User: The target is a bacterial protein containing a molybdopterin-guanine dinucleotide biosynthesis protein B (MobB) domain: MTVKAVSFVAKSGTGKTTLLEKVIVHLKARGYKVGVIKHDAHRFDIDHPGKDSHRLTAAGADTMLISSPEKLAIVKKHTQSPPIEELIETYFSDMDIVVTEGFKKSGMPKIEVNRQERSTTLLCRGEAYDPTLIAVASDADLDLDVPVLDLNDPAAVADFIEETFLQ

The starting design is a 73-residue minibinder: NKEEEKADKELLKILKKDPKKKEIFEKASEKQKEKLLKIFRNAYRIMKGNPEYKEAYDSEIKYQFKKVEKEIQ

Predicted structure:
């Protein structure tokens, strides 16, 4: 697999998505092609009721694809989620890097997002040591065996990603 | 090309209004100038399609100027 990937993981309510949005902006400004995979353990609906695409999926289509000159979207039903490596290989081969939101149990390198007000403990450094952790983005100075990045400096988080995966 | 010329003109306007960034750009090596130009051109193009992220693009530009400032000292 030639596409680089890194997972952002966090406890609920830590601001992981907000940080990730800003990191994407910084990487895009630097000229990288960035893919995103979001893990959602619950049912989700991305299409709007009443649209032709939604009606065709609701009628039972197993795969619906809508295409325009500017973009493509696909809704594909399946009974078992593919491994993240398969998703990256299938849909993201033209990216420089894929950033995932979630996927704590994958073997992908991880950046944990931490906010001390939310939790003083880490997902990846507790009783269940996760050797795939490569950094923590935090609002506090933590004493860890991996780099601690400033949660409030997304450009520096983008630097870390660039140096680790894209240099 | 015309898109890059528009971005470069906008950067010149920004430098004219910001003496600190102007000084940093003028003292930057040719390699550092090329990097700043590349980042600004990308940000300019993407921001026109995504104006809601202007603050974040401005933050990246500020960050890169600070990085160059540290490197020239």
């Amino acid at each position: 697999m030639t596409v680089k990937a890194v997972s952002f993981v966090a406890k609920s309510g830590t601001g992981k998505t907000t940080l990730l949005e800003k990191v994407i902006v910084h990487l895009k400004a630097r000229g990288y092609k960035v893919g995103v995979i979001k893990h959602d353990a619950h049912r989700f609906d991305i299409d709007h009721p009443g649209k032709d695409s939604h009606r065709l999926t609701a009628a039972g289509a197993d795969t619906m694809l809508i295409s325009s000159p500017e973009k493509l979207a696909i809704v594909k039903k399946h009974t078992q989620s593919p491994p993240i490596e398969e998703l990256i290989e299938t849909y993201f081969s033209d990216m420089d890097i894929v950033v995932t939101e979630g996927f704590k149990k994958s073997g992908m390198p991880k950046i944990e997002v931490n906010r001390q007000e939310r939790s003083t403990t880490l997902l990846c450094r507790g009783e269940a040591y996760d050797p795939t952790l490569i950094a923590v983005a935090s609002d506090a100075d933590l004493d860890l065996d991996v780099p601690v990045l400033d949660l409030n400096d997304p450009a520096a988080v983008a630097d870390f990603i660039e140096e680790t995966f894209l240099q | 090309n015309k898109e890059e010329e528009k971005a470069d003109k906008e950067l010149l306007k920004i430098l004219k209004k910001d003496p600190k960034k102007k000084e940093i750009f003028e003292k930057a090596s040719e390699k550092q100038k090329e990097k700043l130009l590349k980042i600004f051109r990308n940000a300019y193009r993407i921001m026109k399609g995504n104006p809601e992220y202007k603050e974040a693009y401005d933050s990246e530009i500020k960050y890169q100027f600070k990085k160059v400032e540290k490197e020239i000292q």

Where do they meet?

Model: Binder helices 3 and 4 cover a helical target patch comprising Val25, His26, Lys28, Ala29 and Arg30, along with Ala155 and Asp159. All structures and binding outcomes here are computed, not measured. Each step alters the reference, meaning the best binder so far.

User: In helix 3, Lys38 grazes target Ala29 and Arg30, and Asn42 hydrogen-bonds to Ala29's backbone. In helix 4, Tyr57 rests on target Val25 and Ala29. How does Lys38Asn + Asn42Ser + Tyr57Phe rank against the reference?

Model: The reference is predicted to bind more strongly. Ser42 bonds to the backbone of target Lys28 and Ala29, Phe57 retains the packing, and Asn38 makes no lasting contact. No single substitution can be blamed.

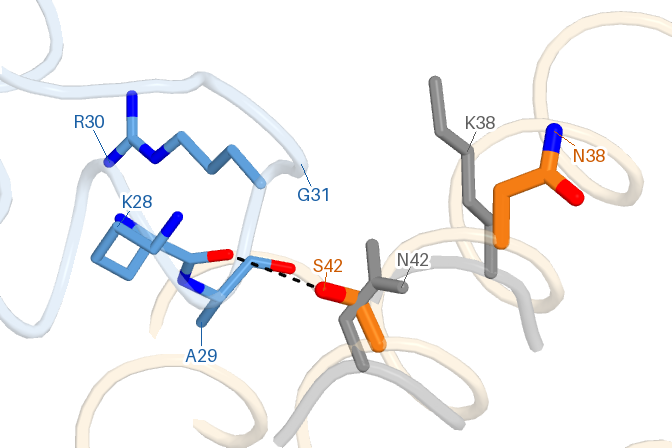
Asn42Ser and Lys38Asn near target Lys28, Ala29, Arg30 and Gly31, with old side chains gray, new ones orange and target residues blue. Here and below, any dashes link polar atoms that lie close in one sampled model; a bond that most other predictions lack is treated as absent in the text.

User: Gln64, in helix 4, brushes target Arg30. Would you keep Gln64Phe or drop it?

Model: Drop it; predicted binding suffers. Phe64 finds no stable partner, perhaps because a nonpolar ring suits this charged edge poorly.

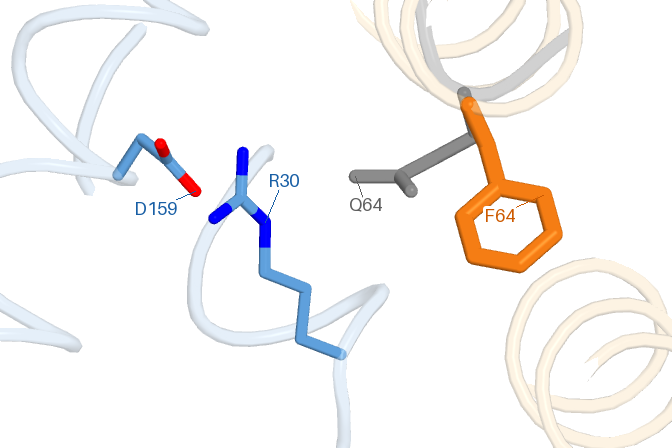
Gln64Phe beside target Arg30 and Asp159.

User: Ala56, in helix 4, touches target Val25. How does Ala56Val alter recognition?

Model: Modelled recognition improves, and this becomes the reference. Val56 reaches target Lys22 and His26 as well as Val25, so its branched side chain probably fills spare room. Binder Tyr53 also gains a hydrogen bond to target Glu21.

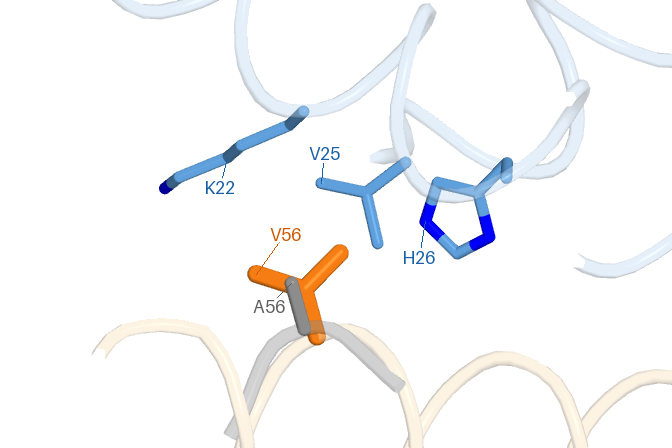
Ala56Val with target Lys22, Val25 and His26.

User: Besides that bond, loop residue Tyr53 lies against target Val25. Gln64 skims target Arg30, and Lys67 forms a salt bridge with target Asp159. Should Tyr53Arg + Gln64Asp + Lys67Arg be avoided?

Model: Yes, predicted binding drops sharply, and the binder cannot be placed reliably. Disturbing both ends of the interface may be responsible, but the effects cannot be separated.

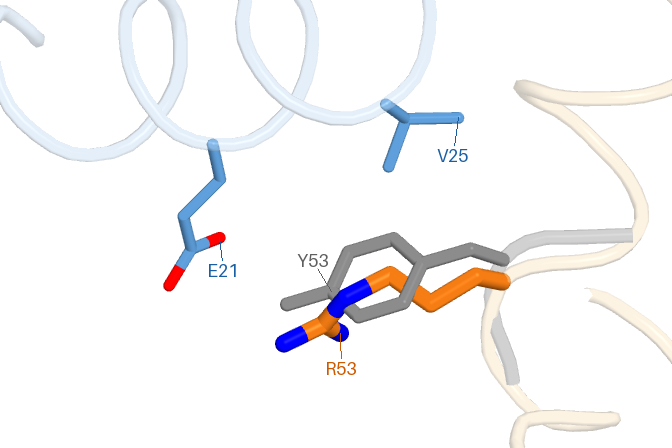
Tyr53Arg near target Glu21 and Val25.

User: Glu60, in helix 4, sits against target His26 and Arg30, hydrogen-bonding to the first and salt-bridging the second. What does Glu60Thr do to binding?

Model: It greatly weakens predicted binding, leaving no dependable arrangement. Threonine is uncharged and probably too short to link both partners.

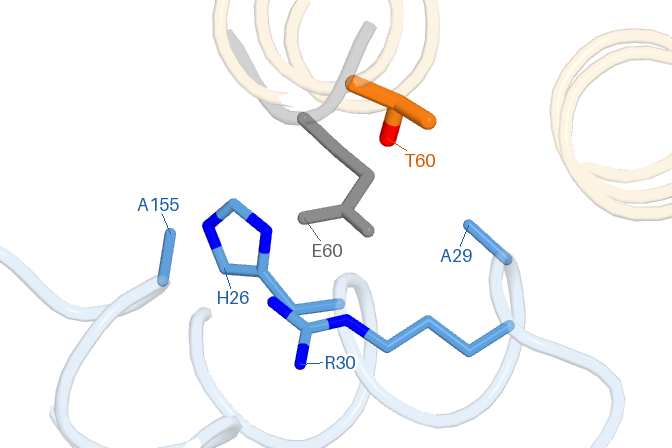
Glu60Thr laid onto the reference pose, with target His26, Ala29, Arg30 and Ala155.

User: Can you tell me whether Glu60Tyr, replacing the same bridging glutamate, damages the interface?

Model: Yes, binding is expected to suffer badly, and the placement is again uncertain. Tyrosine has reach, but its bulky, neutral ring seems unable to replace a carboxylate.

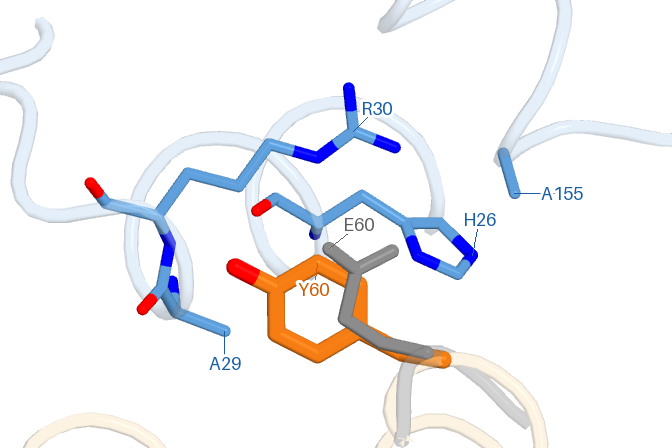
Glu60Tyr overlaid on the reference pose, with target His26, Ala29, Arg30 and Ala155.

User: Glu60Gln preserves the shape facing target His26 and Arg30. Which binds more strongly, variant or reference?

Model: The reference, by a wide predicted margin. The variant docks differently, with Gln60 bonding to the backbone of target Ile134 and touching Pro147. Since even glutamine fails, the negative charge probably anchors the original pose.

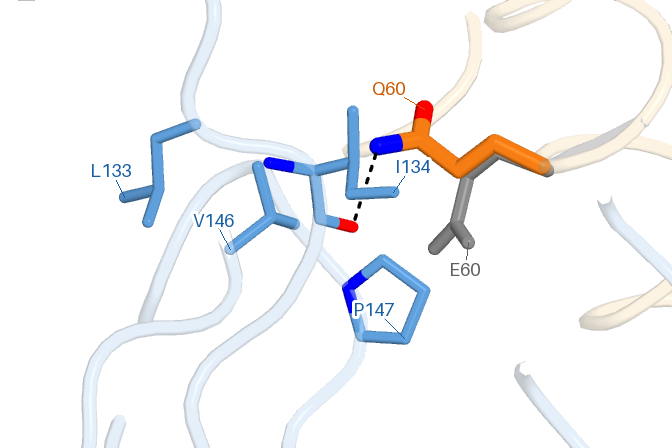
Glu60Gln with the old binder laid onto the new pose, near target Leu133, Ile134, Val146 and Pro147.

User: Ile39, in helix 3, leans on target Arg30. Is Ile39Leu worth keeping?

Model: No; computed binding falls. Leu39 touches target Ala29 as well as Arg30, so the contacts do not explain the loss.

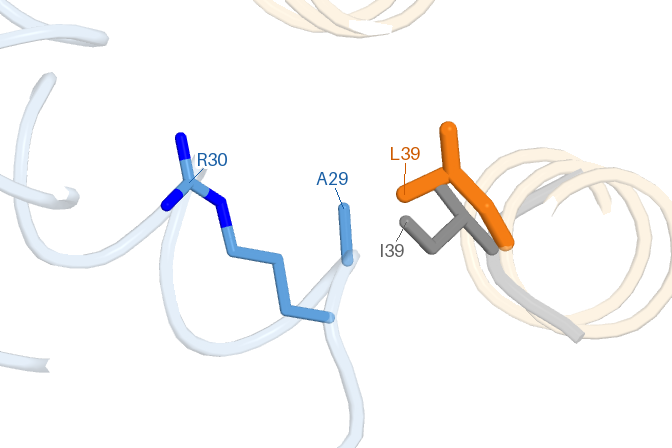
Ile39Leu beside target Ala29 and Arg30.

User: How does Gln64Thr, at that light contact with target Arg30, affect recognition?

Model: Predicted recognition worsens greatly. Like phenylalanine, threonine has no persistent target contact. Glutamine's long polar side chain may suit this edge, though so faint a contact hardly explains so large a loss.

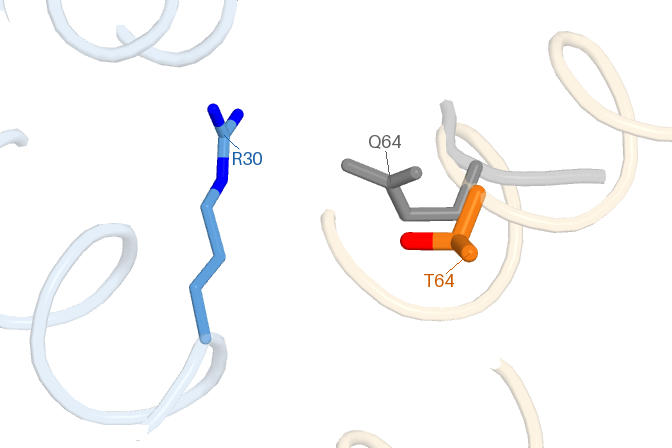
Gln64Thr near target Arg30.

User: Tyr63, in helix 4, covers target Ala155, Ala156 and Asp159 and hydrogen-bonds to that aspartate. Should Tyr63Phe be avoided?

Model: No, it boosts predicted binding and joins Val56 in the reference. Phe63 loses the bond but keeps the packing. The hydroxyl may not have repaid the cost of shedding its water.

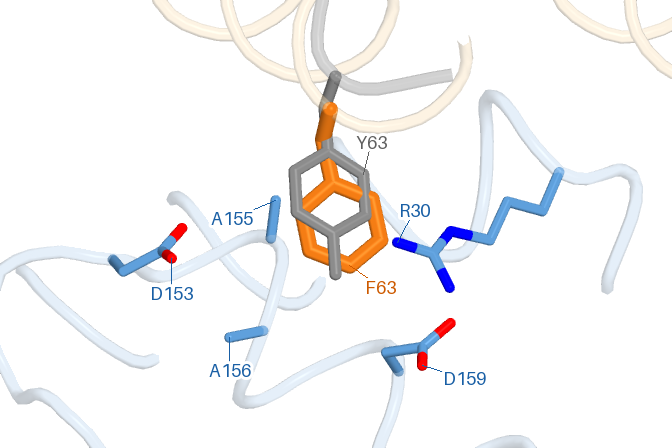
Tyr63Phe with target Arg30, Asp153, Ala155, Ala156 and Asp159.

User: Asp58, in helix 4, has no regular target partner. What does Asp58Leu do?

Model: Nothing notable; modelled binding holds steady, and the reference stays. Leu58 does not engage the target either.

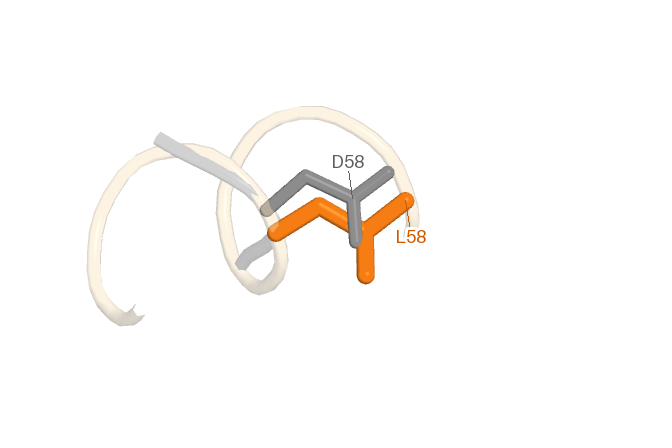
Asp58Leu, with no target residue close enough to draw.

User: Neighbouring Ser59 just reaches target His26. Does Ser59Ala damage the interface?

Model: No, binding is expected to hold. Ala59 keeps the glancing contact, suggesting the hydroxyl is dispensable. The reference is unchanged.

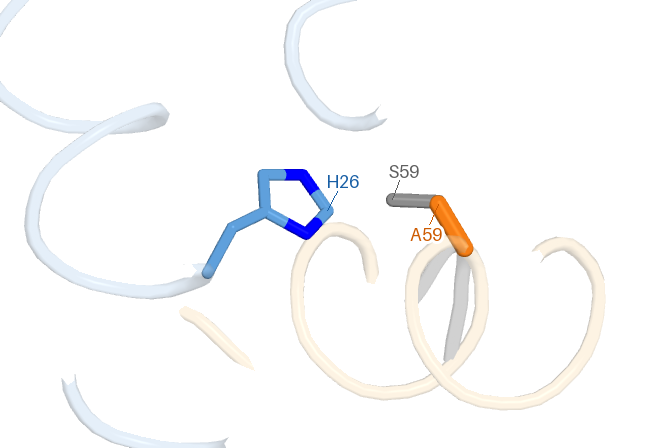
Ser59Ala beside target His26.

User: Ala43, in helix 3, grazes target Ala29. Tyr53 engages target Glu21 and Val25, and Glu60 holds target His26 and Arg30. How does Ala43Phe + Tyr53Trp + Glu60Thr rank?

Model: The reference is predicted to be far stronger. The binder relocates: Phe43 meets target Ile134 and Val146, Trp53 meets target Gly107, Met108, Pro109 and Thr132, and Thr60 meets target Pro147 and Phe160. Glu60Thr is harmful alone and could suffice, though the larger rings may contribute.

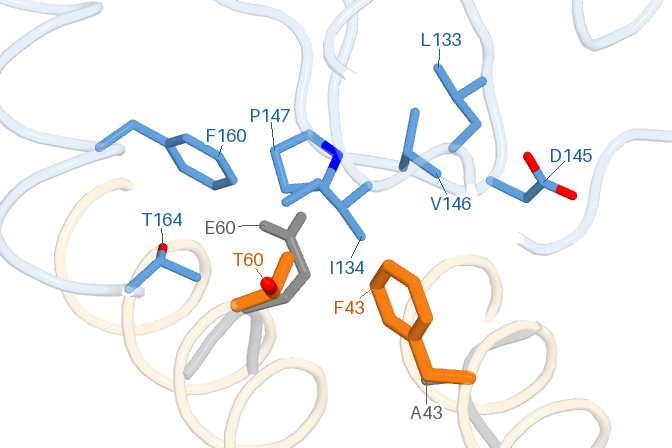
Glu60Thr and Ala43Phe with the old binder laid onto the new pose, near target Ile134, Val146, Pro147 and Phe160.

User: Ile72, near the end of helix 4, makes no sustained target contact. Would you keep Ile72Leu?

Model: Either way; predicted binding doesn't shift. Leu72 also stays out of the interface, and the reference retains isoleucine.

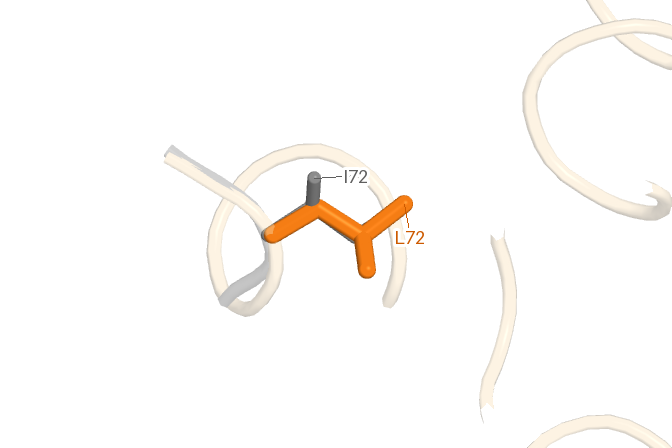
Ile72Leu, with no target residue in drawing range.

User: Val56 nestles among target Lys22, Val25 and His26. How does Val56Trp change recognition?

Model: Modelled recognition becomes much worse. Trp56 touches target Glu21, Lys22 and Val25 but loses His26, while binder Ile39 gains target Ala29. Alanine seems too small for this spot and tryptophan too large.

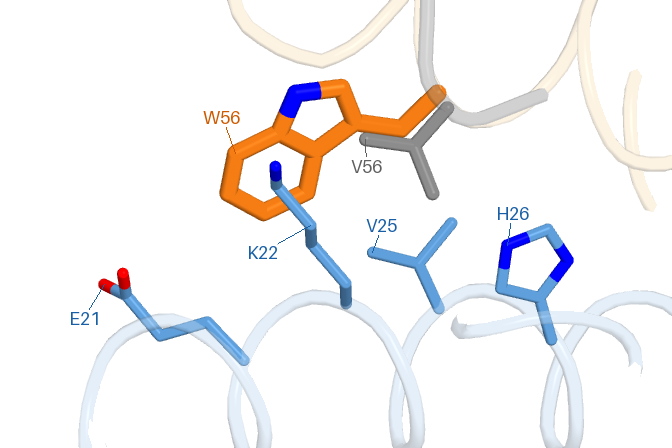
Val56Trp with target Glu21, Lys22, Val25 and His26.

User: Phe40 in helix 3 and Phe65 in helix 4 lack stable target contacts, and Ala43 only brushes target Ala29. Should Phe40Asn + Ala43Gly + Phe65Ile be avoided?

Model: No, predicted binding improves, and all three enter the reference. They add no contacts themselves. However, binder Ile39, Ile46 and Phe63 gain target Ala29, Val25 and Arg30 respectively, while binder Tyr57 leaves Val25. Smaller side chains may let the helices settle differently, but the credit belongs to the set.

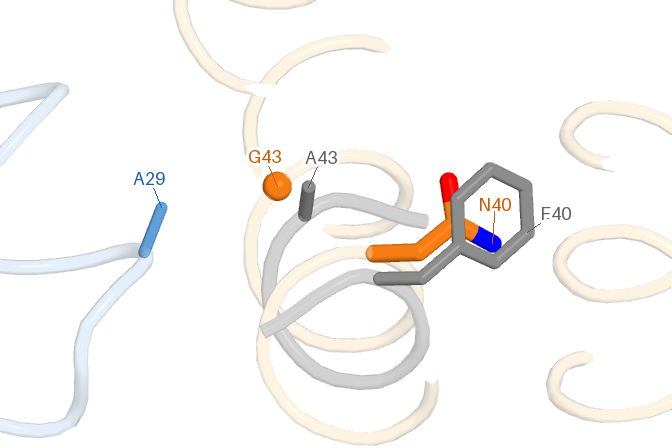
Ala43Gly and Phe40Asn with target Ala29.

User: Ile46, in helix 3, now lies against target Val25 and Lys28. What does Ile46Val do to binding?

Model: It weakens predicted binding severely. Val46 only skims target Lys28, and binder Ile39 and Phe63 both lose target Arg30. Isoleucine's extra carbon apparently supports packing well beyond its own position.

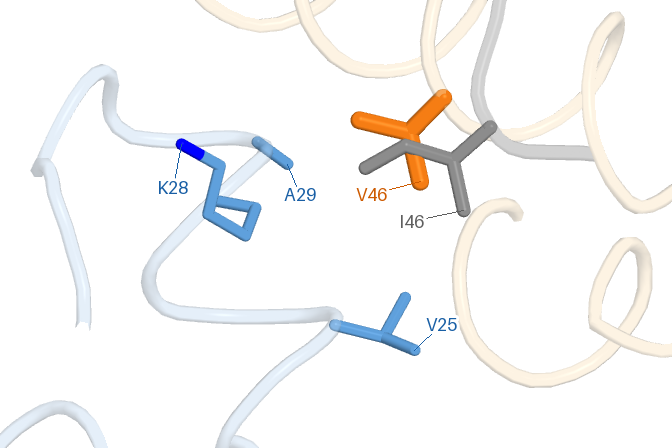
Ile46Val near target Val25, Lys28 and Ala29.

User: Lys6 in helix 1, and Lys62 and Ile72 in helix 4, have no consistent target partners. Does Lys6Glu + Lys62Ala + Ile72Leu harm the interface?

Model: No, computed binding holds, and the reference stands. The replacements also stay off the target, which probably explains why the charge changes are tolerated.

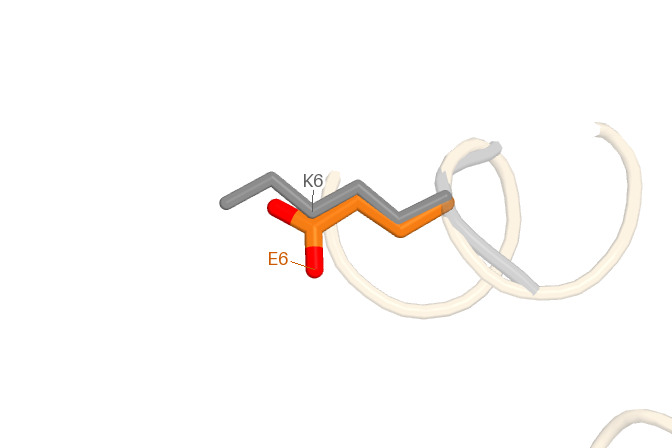
Lys6Glu, with no target residue near enough to show.

User: Val56 contacts target Lys22, Val25 and His26, and Phe63 covers target Arg30, Ala155, Ala156 and Asp159. Ile65 has no steady partner. Which is stronger, Val56Ala + Phe63Tyr + Ile65Phe or the reference?

Model: The reference is predicted to bind far more strongly. Ala56 keeps only target Val25. Tyr63 regains its bond to target Asp159 but loses Arg30, and binder Glu60 adds packing against target His26. Undoing two individually helpful substitutions plausibly explains much of the loss, while the share of Ile65Phe is unknown.

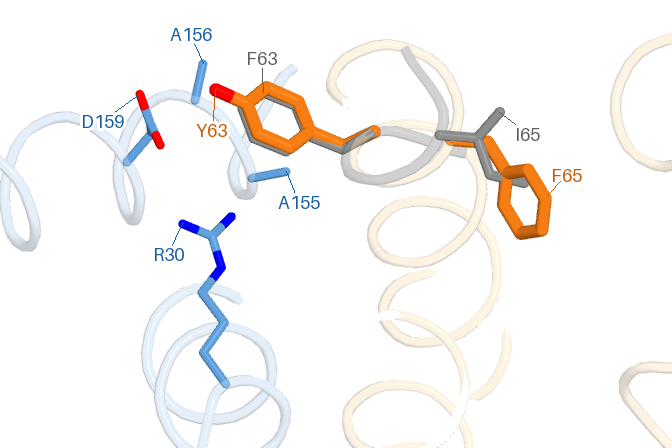
Phe63Tyr and Ile65Phe with target Arg30, Ala155, Ala156 and Asp159.

User: Which design is best overall?

Model: The one carrying Phe40Asn + Ala43Gly + Ala56Val + Tyr63Phe + Phe65Ile, predicted to bind far better than the start, with a confidently modelled interface: NKEEEKADKELLKILKKDPKKKEIFEKASEKQKEKLLKINRNGYRIMKGNPEYKEVYDSEIKFQIKKVEKEIQ

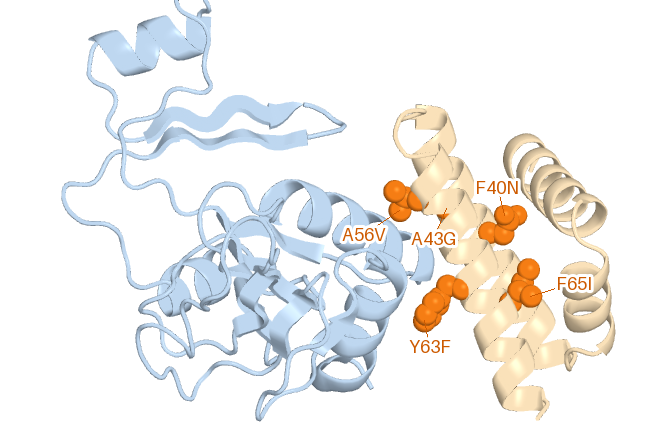
The whole final complex, target pale blue and binder pale orange, with side chains that differ from the start as orange spheres.

User: What does this target want from a binder?

Model: The predictions favor a central glutamate at binder position 60, pairing with target His26 and Arg30. Around it they favor closely fitted nonpolar side chains: Ile39 on target Ala29 and Arg30, Ile46 on target Val25 and Lys28, Val56 among target Lys22, Val25 and His26, and Phe63 over target Ala155 and Ala156.

Binder Asn42 bonds to the backbone of target Ala29, Tyr53 covers target Val25, and Lys67 pairs with target Asp159, though none is varied alone. Smaller residues at binder positions 40, 43 and 65 are favored as a group.

The predictions argue against neutralising Glu60, shortening Ile46, placing leucine at 39, using a tiny or bulky residue at 56, or swapping Gln64 for phenylalanine or threonine. An extra contact or hydrogen bond does not by itself mean better predicted binding.